The surface covered by the binder was a patch of loops, helices and strands, with both nonpolar and charged side chains, on a UBP-type domain-containing protein from Rhabditida. All complexes described here were computed, and their binding outcomes were predicted rather than measured.

Target sequence: MISVISGQMSHSDQPGPSCLSTGNENIKPPLFAVHPLPSCPHLETIQSVPETGIDARTPCRFCPNVGENWICLTCYTVHCSRHVNGHGPAHFAGSGHPMALSLADLSVWCYACDSYVHNDCMTPAKRAAHISKFGCDVGE

Starting minibinder, 83 residues: SEEKRRIFREIIITIIHKLNMGYKPENEEEYLALKKRLLEILSSPKSLKEKIKELRELLPKIKESPFFGDEARFLEKALDKLQ

Each mutant was made from, and compared with, the best design so far, called the incumbent. The starting design could not be placed reliably on the target.

I62L, in binder helix 3, was predicted to weaken binding. The replacement only moved a branch in a nonpolar side chain, and neither design had dependable contacts to explain the loss.

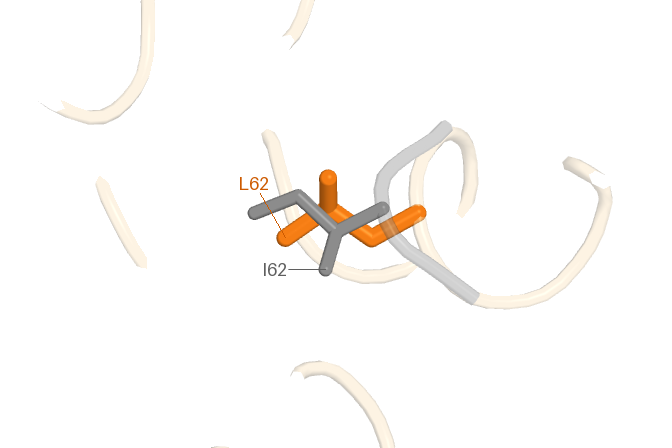
I62L is shown with the old side chain gray and the new one orange; target residues, blue in other close-ups, are too distant to appear. These views use one predicted model apiece and draw its polar contacts as dashes; the text goes by what most predictions agree on, which may be fewer bonds.

With K35R, in helix 2, predicted binding was reduced. Arginine kept the positive charge on a broader group, and the binder's position stayed uncertain.

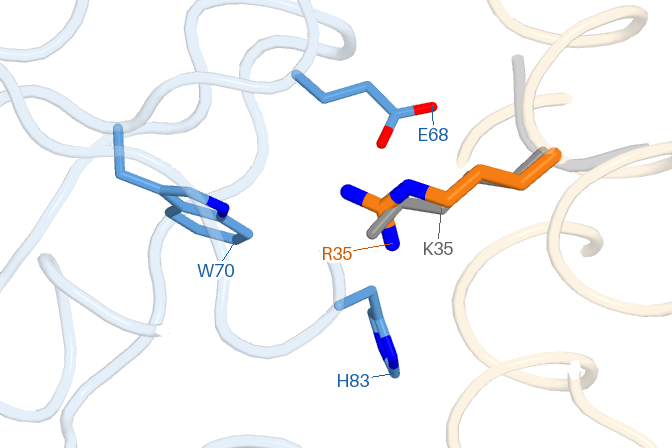
K35R is shown with target E68, W70 and H83.

L75I, in helix 4, also lowered predicted binding. Beta-branched isoleucine generally suits helices less well than leucine, but no reliable complex was available to suggest a cause.

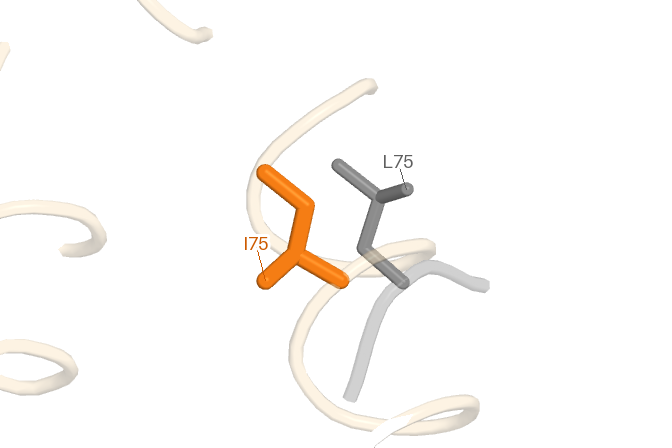
L75I is shown with no target residue close enough to draw.

T14N, in helix 1, was predicted to weaken binding. An amide replaced threonine's hydroxyl and methyl groups, and the interface remained undefined.

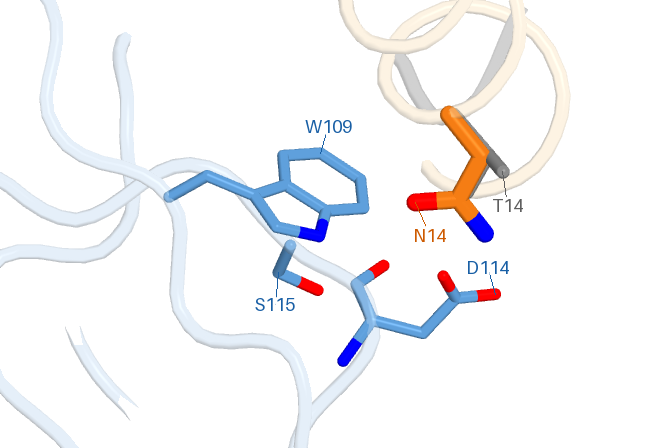
T14N appears with target W109, D114 and S115.

For I16T+K24V, predicted binding was reduced. One replacement made helix 1 more polar and the other removed a loop charge; their effects could not be separated, and docking stayed uncertain.

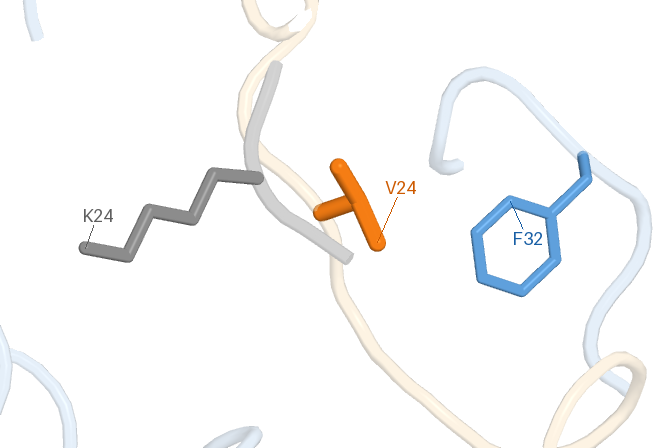
K24V is shown with target F32.

E10Y+F67K reduced predicted binding as well. Helix 1 exchanged an acid for an aromatic ring while a loop exchanged a ring for a positive charge, again without a trustworthy placement.

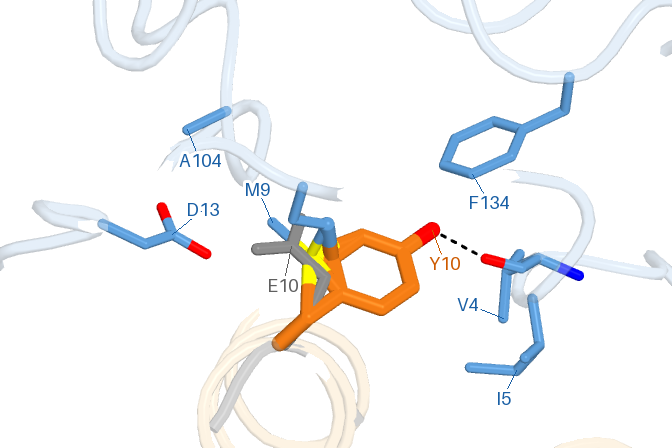
E10Y appears with target residues including I5, A104 and F134.

S65E, in the loop after helix 3, was predicted to strengthen binding and was carried forward. The binder now docked in a credible position, with its glutamate lying against target L31 and hydrogen bonding to that residue's backbone. The longer side chain may have reached an anchor that serine could not.

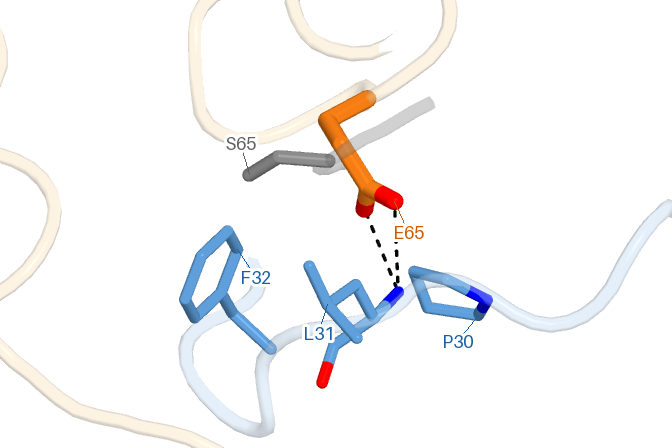
S65E is shown with target P30, L31 and F32.

F74W, in helix 4, greatly improved predicted binding and joined the incumbent. Phenylalanine had rested against target V138, whereas tryptophan also reached target T123, K126 and H130. The larger ring probably covered more of this target helix, where even lysine offers a nonpolar stem for packing.

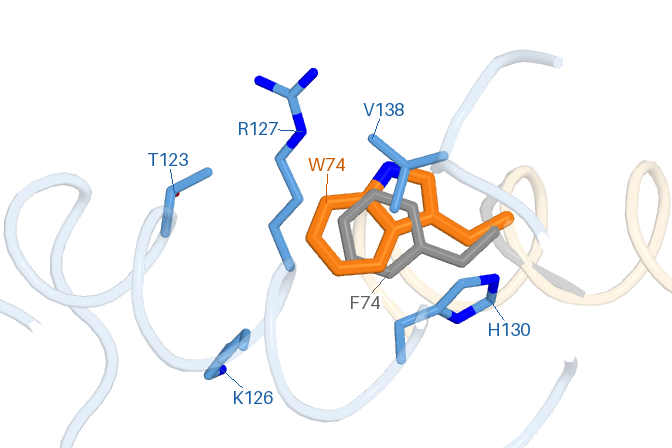
F74W appears with target T123, K126, R127, H130 and V138.

H17F, in helix 1, was predicted to weaken binding sharply. Histidine had contacted target E68, A104 and D105, but the mutant could no longer be positioned reliably. Losing a polar ring beside two acids may have been costly in this background, although no dependable contacts confirmed it.

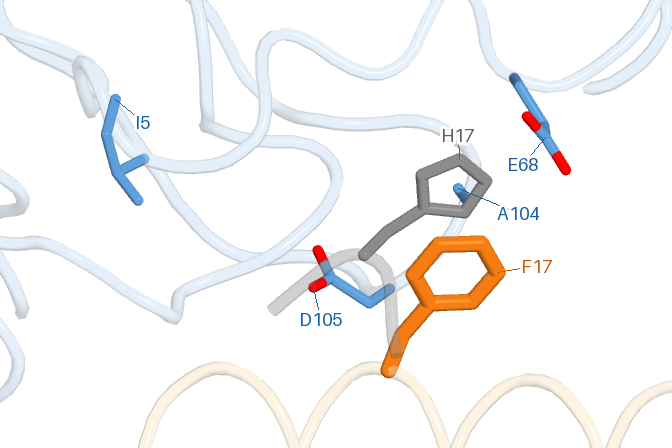
H17F is shown with target I5, E68, A104 and D105.

With G22F+A78G, predicted binding was greatly reduced. In helix 1, glycine had grazed target F32, and phenylalanine instead met target P36. In helix 4, removing alanine's methyl group ended a contact with target F134. The binder shifted, and its F67 left target F32. Either added bulk or a more flexible helix could have been responsible.

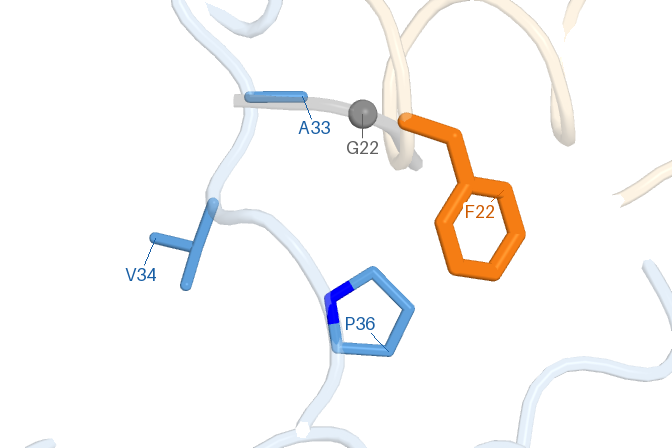
G22F appears with target A33, V34 and P36.

F67Y+E71R caused a large drop in predicted binding. The loop tyrosine kept phenylalanine's contact with target P36 but not F32. In helix 4, a salt bridge to target K126 gave way to two neighboring positive charges. As the binder moved, its M21 and E65 gained contacts with target V34 and F32, while its T14 stopped packing against target K133. Repulsion was a plausible cause, but E71R was not tested alone.

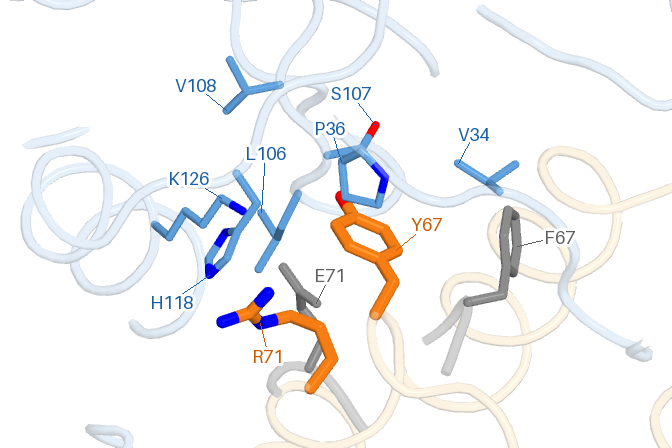
F67Y+E71R is shown with target residues including V34, P36, L106 and K126.

I7P, in helix 1, was predicted to weaken binding severely. Isoleucine had lain against target F134, and the mutant had no reliable placement. Proline lacks the backbone hydrogen that a helix needs, so it probably disturbed the helix as well as the nonpolar contact.

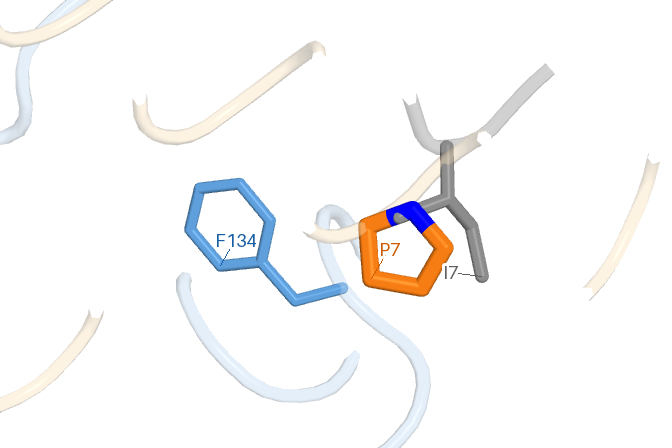
I7P appears with target F134.

Predicted binding fell steeply with K18N, also in helix 1. Lysine had packed against target D105, which asparagine scarcely reached. The binder shifted, separating its T14 from target K133 and its E30 from target L31. Lysine's length, and perhaps its charge, appeared to suit this acidic site.

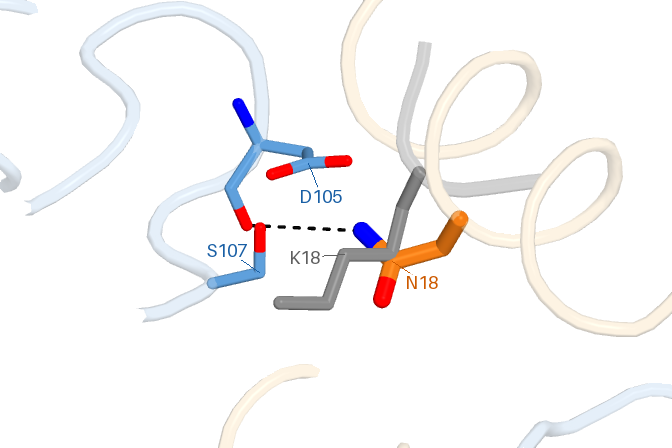
K18N is shown with target D105 and S107.

M21A, near the end of helix 1, improved predicted binding and was retained. Methionine had covered target S107 and Y116, whereas alanine only brushed target V34, D105 and Y116. Binder F67 took over the contacts with target S107 and Y116, although binder H17 left target D105. The smaller residue seemed to make room for a better-fitting aromatic neighbor.

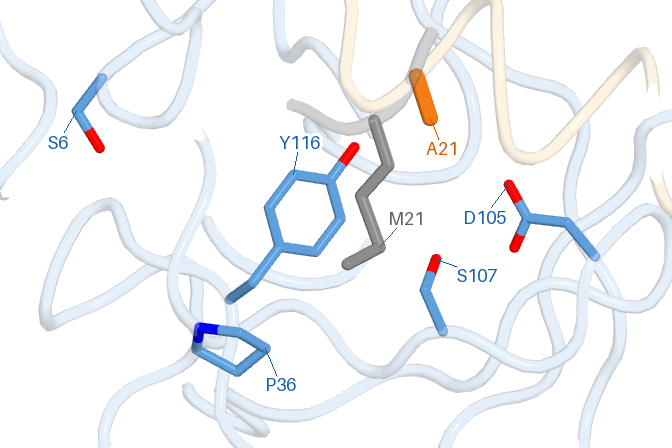
M21A appears with target residues including D105, S107 and Y116.

H17F, repeated on the new incumbent, left predicted binding essentially unchanged and was not kept. Both rings contacted target E68 and A104, though binder K18 lost its hydrogen bond to the backbone of target D105. The earlier penalty thus appeared to depend on context, since the two backgrounds differed only by M21A.

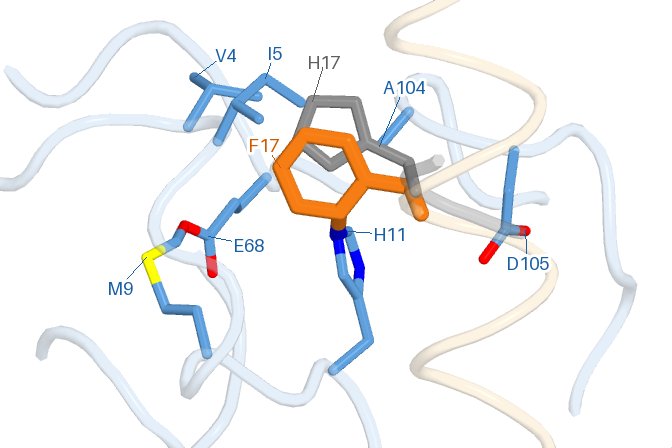
H17F is shown with target residues including E68, A104 and D105.

N27Y+E64K was predicted to strengthen binding, and both replacements were carried forward. The loop asparagine had touched target L31 and hydrogen bonded to the backbone of target P30 and L31. Tyrosine instead lay against target K28 and F32 and bonded to the backbone of target P29. In helix 3, glutamate had made no lasting contact, and lysine merely skimmed target L31. The binder repositioned: its K24 formed a backbone-to-backbone hydrogen bond with target F32 and met target V34, its L34 reached target F32, and its A78 left target F134. Closer engagement of this target loop may explain the gain, but neither replacement could be credited alone.

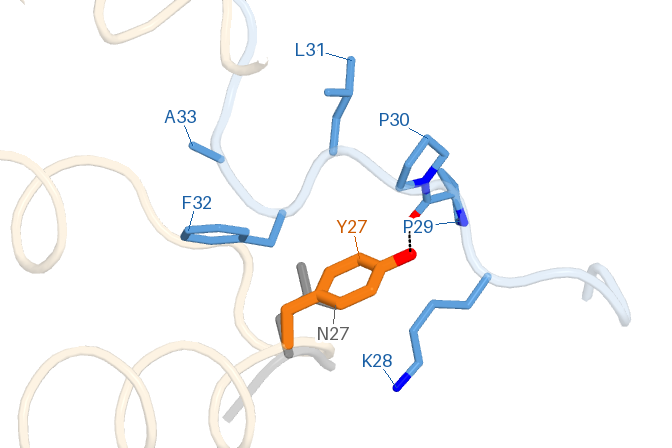
N27Y appears with the target loop from K28 to A33.

With I13E, in helix 1, predicted binding was about the same, and the incumbent stood. Neither side chain engaged the target consistently, which probably explains why the added charge was tolerated.

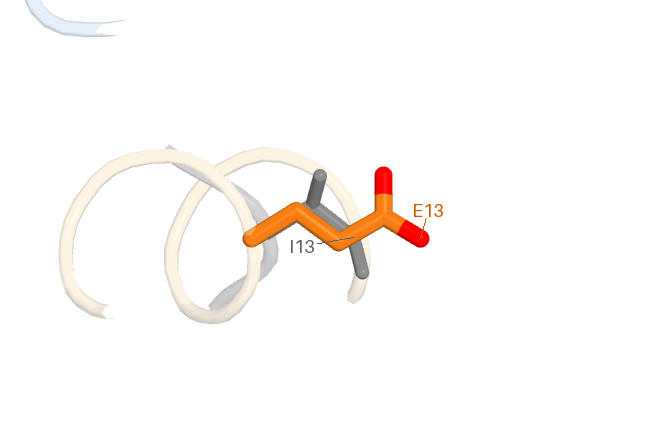
I13E is shown with no target residue near enough to draw.

K18A greatly reduced predicted binding. Alanine barely reached target D105, losing lysine's packing and its hydrogen bond to that backbone. In the shifted complex, binder H17 and A78 regained target D105 and F134, but binder K24, Y27 and L34 each lost an interaction with target K28 or F32. As with K18N, shortening this side chain seemed to unsettle distant parts of the interface.

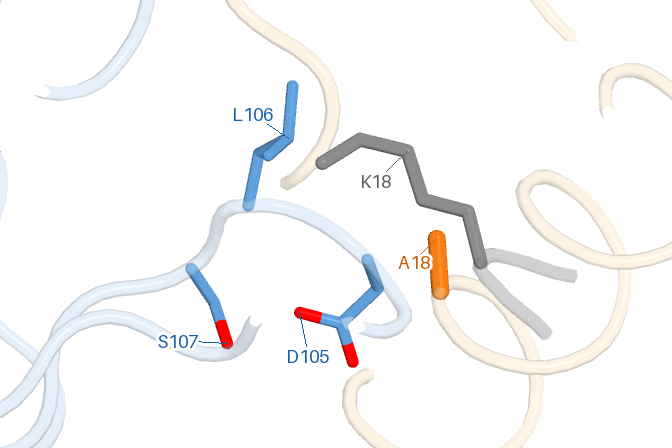
K18A appears with target D105, L106 and S107.

Y27N+E30I made no clear difference to predicted binding and was not adopted. Asparagine gave up tyrosine's contacts with target K28 and P29, but stayed against target F32 and hydrogen bonded to its backbone. In helix 2, glutamate had grazed target K28, whereas isoleucine packed against target F32. Binder Y31 also engaged that residue as binder K24 withdrew, suggesting that one set of contacts compensated for another.

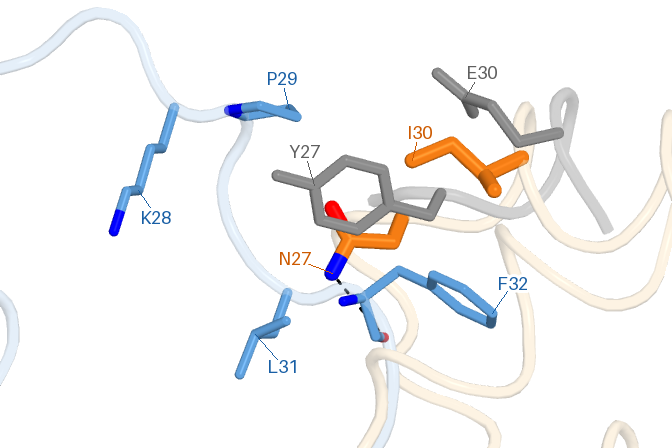
Y27N+E30I is shown with target K28, P29, L31 and F32.

The best design overall carried M21A+N27Y+E64K+S65E+F74W. Its interface was modeled with confidence, and its predicted binding was far stronger than that of the starting design.

Final sequence: SEEKRRIFREIIITIIHKLNAGYKPEYEEEYLALKKRLLEILSSPKSLKEKIKELRELLPKIKKEPFFGDEARWLEKALDKLQ

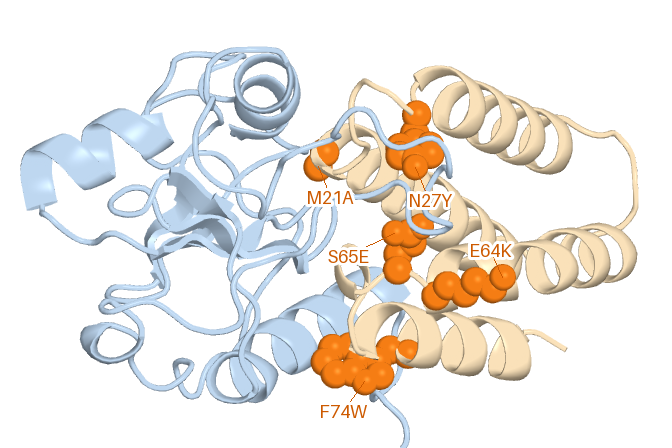
The final complex is shown with the target pale blue, the binder pale orange and the side chains that differ from the start as orange spheres.

The predictions favored a binder that engaged three parts of this target. Against the target helix spanning T123 to F134, they favored a large aromatic side chain at binder position 74, with tryptophan giving the largest gain. In the final model, binder E71 and E10 formed salt bridges with target K126 and K133, while binder I7, I11, T14 and L75 gathered around target F134.

Around target D105, the predictions preferred a long, positively charged lysine at binder position 18 to either shorter residue. They also favored a small residue at binder position 21, which apparently let aromatic binder F67 reach target S107 and Y116. Along the target loop from K28 to A33, they favored glutamate at binder position 65, hydrogen bonds to the exposed backbone and packing around target F32, for which more than one arrangement served.

The changes to avoid, according to the predictions, were shortening binder K18 and placing proline at binder position 7. Bulk at binder position 22, glycine at 78, replacement of binder F67 and a positive charge facing target K126 were also suspect, although each was tested only alongside another replacement.